# Nanobody edits at the surface of a CheY-like receiver

The target is a CheY-like receiver protein from Phenylobacterium.

Target sequence: MAAAARRVDPVRRILVVDDDEQLCELVTDILEDAGYEAHCIHNDRGAFSALSGVMAYAALVVDVNLGPGVTGFDVARFARQMRPTLPVLYVSGDSSEASFRAFGVPGSAFVEKPFPADELVRRLRLITGDNEA

Starting nanobody, numbered sequentially along the chain: EVQLVESGGGLVQPGGSLRLSCAASGSIENFNFAAWYRQAPGKGRELVAGIVKEGMTLYADSVKGRFTISRDNAKNTLYLQMNSLRPEDTAVYYCAFDNFSPGTGEYRDYWGQGTLVTVSS

Computed backbone of the complex, before any changes:
């Protein structure tokens, strides 16, 4: 388990999508403190552009409420058409667990705002299989 | 500075077909994502179909199997072939192109002015 089980993942890049610029920056800071590289996007179009580029992302962290129109559930659904196994973590202030169960993509997770920094990171590690903090 | 002009909208009966075109004033080859959105009266704008630079296509569940997005880089034109049209497809349709720079976080998108599609018996 010790040295042989330790995995070095040179690409730990997370796409963060939230129309709230301050919260997007907060999530970015939390993830960077945990050793991730994080890129912050404020709308669906930017997220799809980023996911269609050459950069690989290890996961998508997406706010359910992205303002008028497309929701974070929609962003994740389209993202999974591009990358079928992409880990997804939803962030929500007003969604219930029922909405997540109804509209969340398979294998995804959810955290409710406000959230402790360590809870965000813990959930992210679980869905990516990165249990070696 | 890219300008986008949609065309091909109109009035069509249910079950009919239309082909929308989005002509760009400059090269579209290097955009990472291009898409058609629509907005029905009193509703929010929704993504209908997208195409990425490498050619993979994405569709809303409501249009899968009926709509086909494509592009012609030589003509700088994005297309949406719409078959088996239904009254709920009635909306203003917009094309959009987007390029995101992950190194800087810079985001630039371009939108057309829209073309109206009305599906009514």
């Amino acid at each position: 388990m010790a040295a042989a089980a330790r995995r070095v993942d040179p690409v730990r890049r997370i796409l963060v999508v939230d129309d709230d610029e301050q919260l997007c920056e907060l999530v970015t800071d939390i993830l960077e403190d945990a050793g991730y590289e994080a890129h912050c996007i404020h709308n669906d179009r930017g997220a799809f552009s980023a996911l269609s580029g050459v950069m690989a992302y290890a996961a998508l962290v997406v706010d359910v409420n992205l303002g008028p129109g497309v929701t974070g559930f929609d962003v994740a659904r389209f993202a999974r058409q591009m990358r079928p196994t992409l880990p997804v973590l939803y962030v929500s202030g007003d969604s219930s667990e029922a909405s997540f169960r109804a509209f969340g993509v398979p294998g995804s997770a959810f955290v409710e705002k406000p959230f402790p920094a360590d809870e965000l990171v813990r959930r992210l590690r679980l869905i990516t299989g990165d249990n070696e903090a | 500075e890219v300008q986008l002009v949609e065309s091909g909208g109109g009035l069509v009966q249910p079950g009919g077909s239309l082909r929308l075109s989005c002509a760009a004033s400059g090269s579209i080859e290097n955009f990472n994502f291009a898409a058609w959105y629509r907005q029905a009266p009193g509703k929010g704008r929704e993504l209908v179909a997208g195409i990425v630079k490498e050619g993979m296509t994405l569709y809303a569940d409501s249009v899968k199997g009926r709509f086909t997005i494509s592009r012609d880089n030589a003509k700088n034109t994005l297309y949406l072939q719409m078959n088996s049209l239904r009254p709920e497809d009635t909306a203003v349709y917009y094309c959009a192109f987007d390029n995101f720079s992950p190194g800087t976080g810079e985001y630039r998108d371009y939108w057309g002015q829209g073309t109206l599609v009305t599906v009514s018996s």

All structures here are computed, and every verdict on binding is a prediction drawn from a modeled interface rather than a measurement.

## The loops along the target's helix

The first design combines N32D in CDR1, M56V in CDR2 and Y107I in CDR3, and is predicted to bind far worse than the starting nanobody, which remains the template. There, N32 meets target S49 and S52, M56 rests on target M82, and Y107 hydrogen-bonds to target N43 while covering G46. Isoleucine cannot form that side-chain bond, but the variant has no reliable pose and no single edit can be blamed.

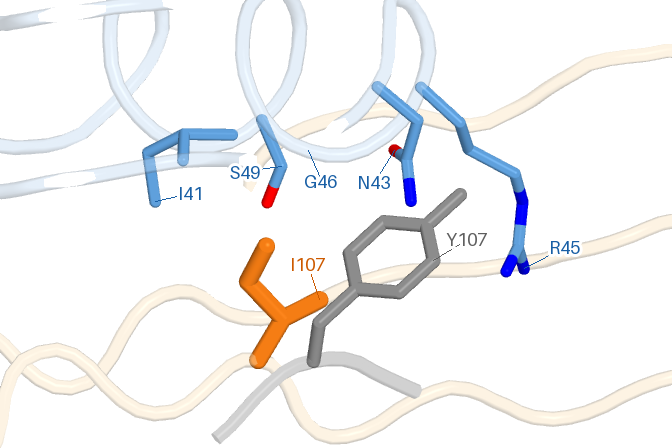
Y107I near target N43, R45 and G46, with the old side chain gray, the new one orange and target residues blue. These views use one predicted model apiece and draw its polar contacts as dashes; some don't hold up in repeat predictions, and the text doesn't count them.

With D109E alone, in CDR3, the nanobody is predicted to bind worse. D109 forms a salt bridge with target R45. Glutamate keeps the charge and extends it by a methylene, but the model cannot place this variant confidently, leaving the bridge's fate unknown.

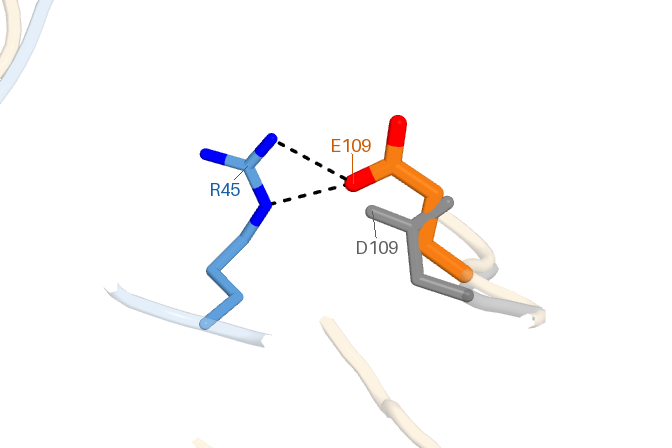
D109E beside target R45.

A design pairing D98Q and P102M in CDR3 is predicted to bind far worse. In the template, D98 lies against target R45 and S49 and hydrogen-bonds to the G46 backbone, while P102 touches target M55. Losing a charge or the proline's rigidity could matter, though no dependable pose is available to tell.

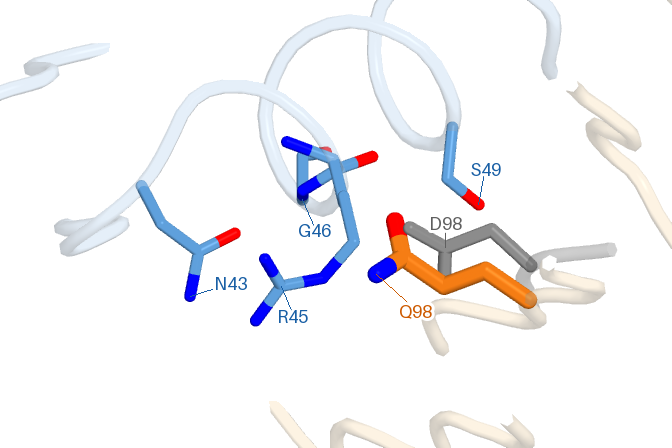
D98Q with target N43, R45, G46 and S49.

Y59W in CDR2 with F100W in CDR3 is predicted to bind better, and both edits enter the template. Position 59 keeps its backbone hydrogen bond to target Q81. W100 retains the phenylalanine's packing on target I41 and A50 and its backbone bond to S49, and also reaches H39. Broader aromatic coverage may help, but neither edit is isolated.

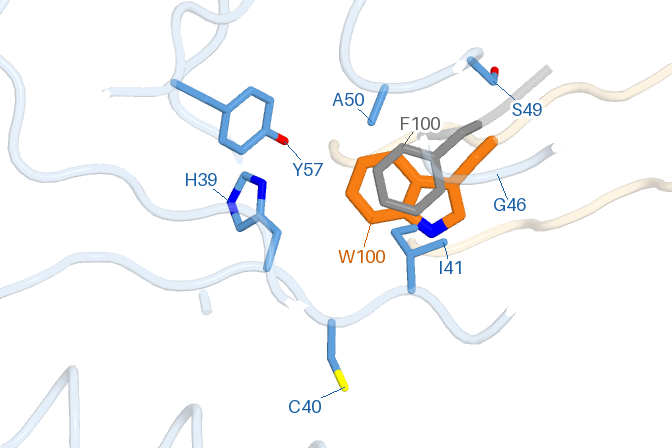
F100W among target H39, I41, S49 and A50.

The single CDR1 edit N32T gives a design predicted to bind worse. Threonine hydrogen-bonds to target S49, where asparagine only packed. However, binder W100 loses its bond to S49 and its contact with H39, and binder Y37 stops packing on target D44. These losses apparently outweigh the new bond and binder Y107's added contacts with target N43 and R45.

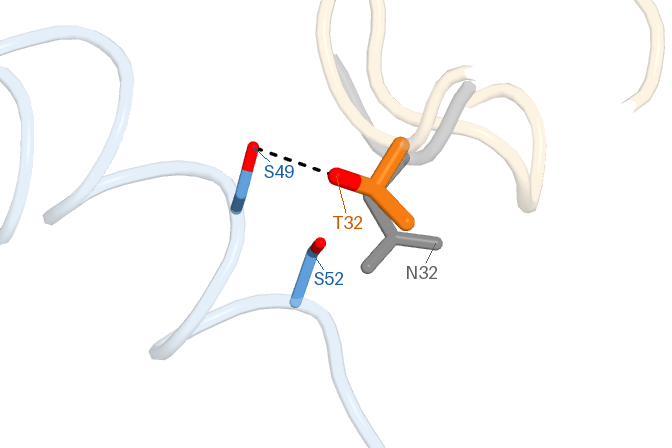
N32T beside target S49 and S52.

Together, V52F in CDR2 and D98H are predicted to bind far worse. The template's V52 packs on target S52, and its D98 on target R45. Rings may crowd these sites, but the variant's placement is too uncertain to confirm this.

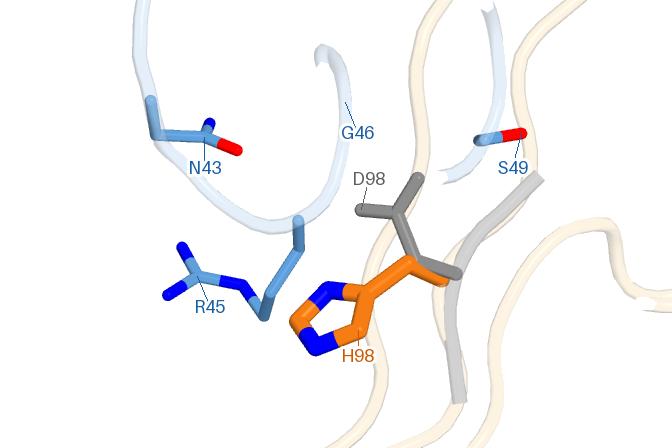
D98H near target R45, G46 and S49, with the variant overlaid on the earlier design's pose.

On its own, D98P is predicted to bind better and is carried forward. Proline keeps the contact with target R45 and adds packing on S49. Binder N32 shifts from target S49 to S52 and G53, and binder Y107 gains packing on N43. Binder F33 leaves S49, and the nanobody's own R45 loses a backbone bond to target V70. A compact ring that restrains CDR3 plausibly suits this spot more than a carboxylate does.

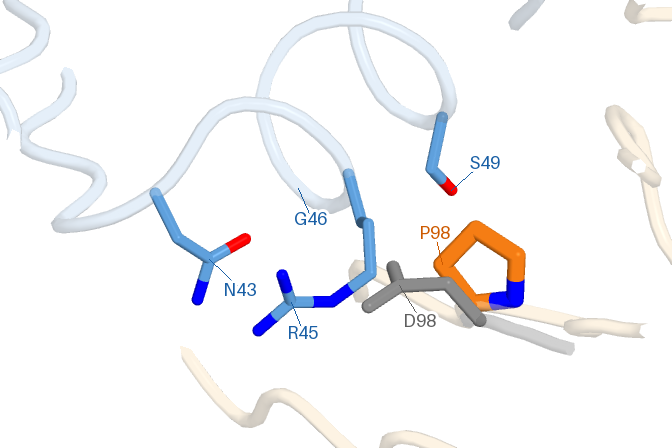
D98P with target N43, R45, G46 and S49.

The combination of N32S, V52H and P98Y is predicted to bind far worse. S32 trades packing on target S52 and G53 for a hydrogen bond to S49. H52 gives up target M82 while gaining S49 and G53, and Y98 adds target G46. Meanwhile, binder W100 loses target A50 and its bond to S49, and binder P102 loses target M55. The bulkier residues may be prying CDR3 away.

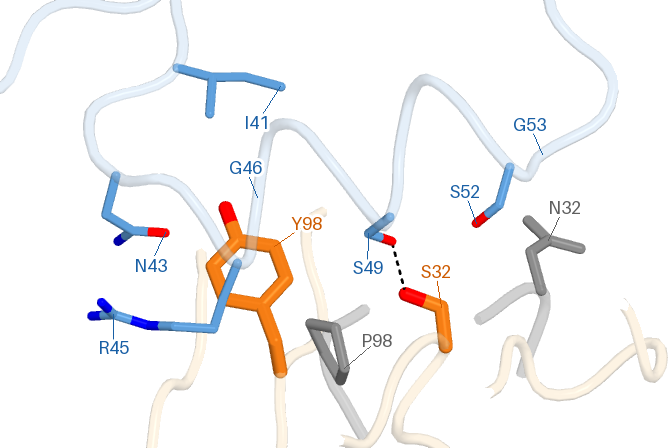
P98Y and N32S along target R45, G46, S49, S52 and G53.

## Aromatic contacts and the patch around target F78

M56I with W100Y is predicted to bind about as well as the template, which stays unchanged. I56 leaves target M82 and only grazes Q81. Y100 preserves the packing on target I41 and A50 and the backbone bond to S49, and hydrogen-bonds to H39. Binder P98 also gains a backbone bond to S49. Either both edits are tolerated or their effects cancel.

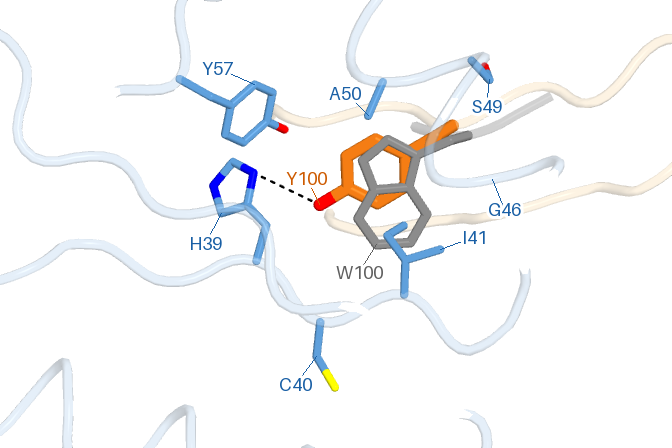
W100Y among target H39, I41, S49 and A50.

F33L in CDR1 plus L58V in CDR2 yields a design predicted to bind far worse. L33 still touches target F48, while V58 keeps target F78 and Q81 but loses M82. Binder P98 again gains a backbone bond to target S49. Both new side chains are smaller, so thinner hydrophobic packing is a likely cause, although the contact changes are modest for so large a drop.

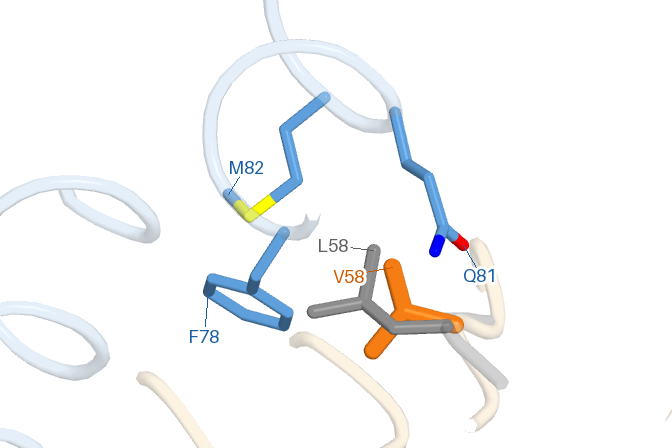
L58V facing target F78, Q81 and M82.

A design carrying N32D, F33R and Y107V is predicted to bind far worse, and no trustworthy pose emerges. In the template, N32 packs on target S52 and G53, F33 on target F48, and Y107 both packs on and hydrogen-bonds to target N43 and R45. Charge beside F48 or loss of the tyrosine could each be costly.

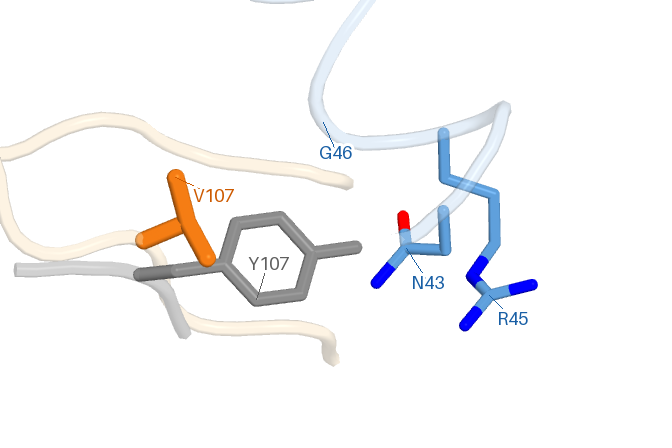
Y107V near target N43, R45 and G46, with the variant overlaid on the earlier design's pose.

With I28T in CDR1, W100F and D109E, the nanobody is predicted to bind better, and this design becomes the template. Position 28 has no persistent target contact before or after. F100 keeps all the tryptophan's contacts, including target H39, so that reach does not require the larger ring. E109 maintains the salt bridge to target R45 but no longer packs on it. The contacts do not explain the gain. D109E alone was unfavorable earlier, so its effect may depend on context or be offset here.

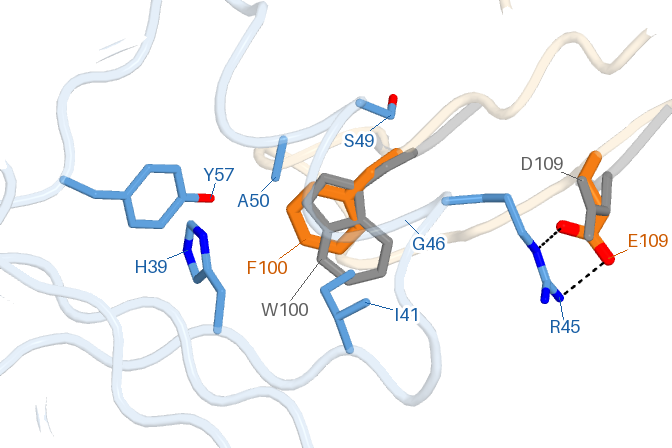
W100F and D109E with target H39, I41, R45, S49 and A50.

## CDR2 and the flanking loops

The CDR2 edit K53R is predicted to bind worse, although neither side chain steadily contacts the target. Binder F33, V52 and M56 gain contact with target F78, while binder L47 loses it and binder L58 leaves target Q81 and M82. The cost seems indirect, arising from a rearranged hydrophobic patch.

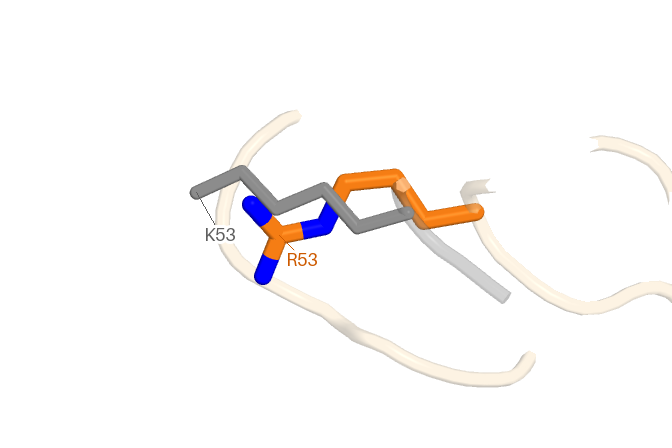
K53R, with no target residue close enough to be drawn.

Predicted binding is essentially unchanged by M56V alone, and the template keeps methionine. Valine gives up target M82 and just brushes Q81, while binder A60 gains contact with target F78. As with isoleucine, this suggests that position 56 need not reach M82.

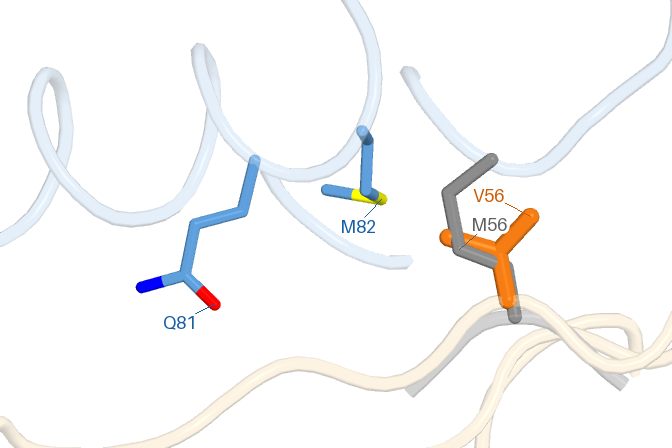
M56V beside target Q81 and M82.

N32Y, F100L and E109W together are predicted to bind far worse. The edits replace the asparagine against target S52 and G53, the aromatic ring on target H39, I41 and A50, and the acidic partner of target R45. Any of these could hurt, and the modeled complex is too uncertain to separate them.

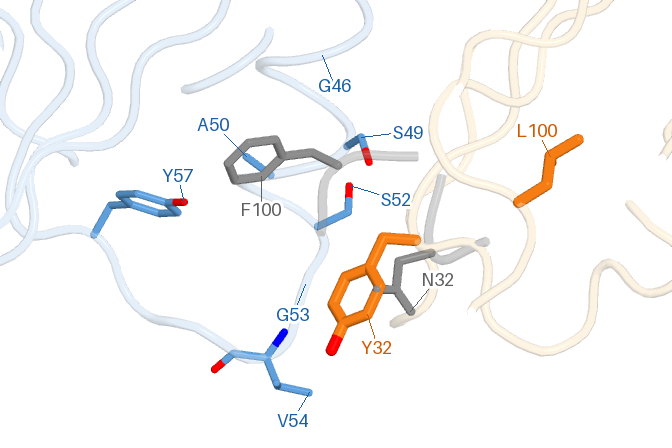
F100L and N32Y near target S49, A50, S52 and G53, with the variant overlaid on the earlier design's pose.

## The interface as a whole

The best design carries I28T, Y59W, D98P and D109E, with position 100 back at phenylalanine. It has a confidently modeled interface and is predicted to bind far better than the starting nanobody.

Final sequence: EVQLVESGGGLVQPGGSLRLSCAASGSTENFNFAAWYRQAPGKGRELVAGIVKEGMTLWADSVKGRFTISRDNAKNTLYLQMNSLRPEDTAVYYCAFPNFSPGTGEYREYWGQGTLVTVSS

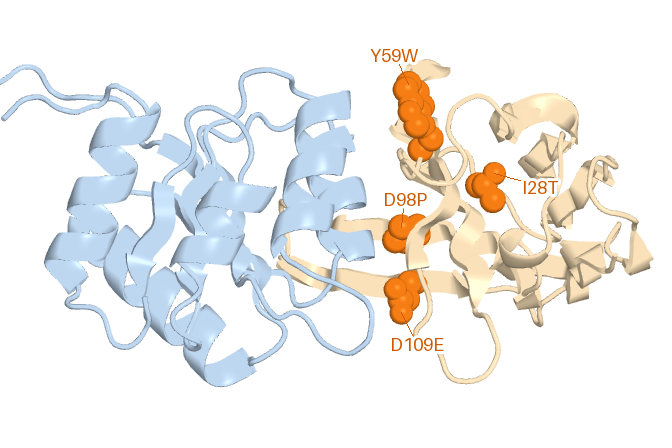
The whole final complex, with the target pale blue, the binder pale orange and side chains that differ from the start as orange spheres.

Along the target helix bearing R45 and S49, the predictions favor proline at binder position 98, the only gain traced to a single edit. They also favor an aromatic residue at 100, covering target H39, I41 and A50 while its backbone bonds to S49. Target R45 is met by an acid at binder 109 and by framework Y37 and W111. Binder Y107 bonds to target N43, and binder N32 lies against target S52 and G53.

On the patch formed by target F48, F78 and M82, the favored designs keep hydrophobic F33, L47, V52 and L58 in the binder, while the backbone of binder 59 bonds to target Q81. Binder position 56 tolerates valine or isoleucine.

The predictions argue against threonine at binder 32 and arginine at 53. Less certainly, since these edits came in combinations, they disfavor bulky rings at 52 or 98, smaller residues at 33 or 58, and aliphatic replacements for Y107. In these models, a new contact is a poor trade if it displaces position 100 from the target.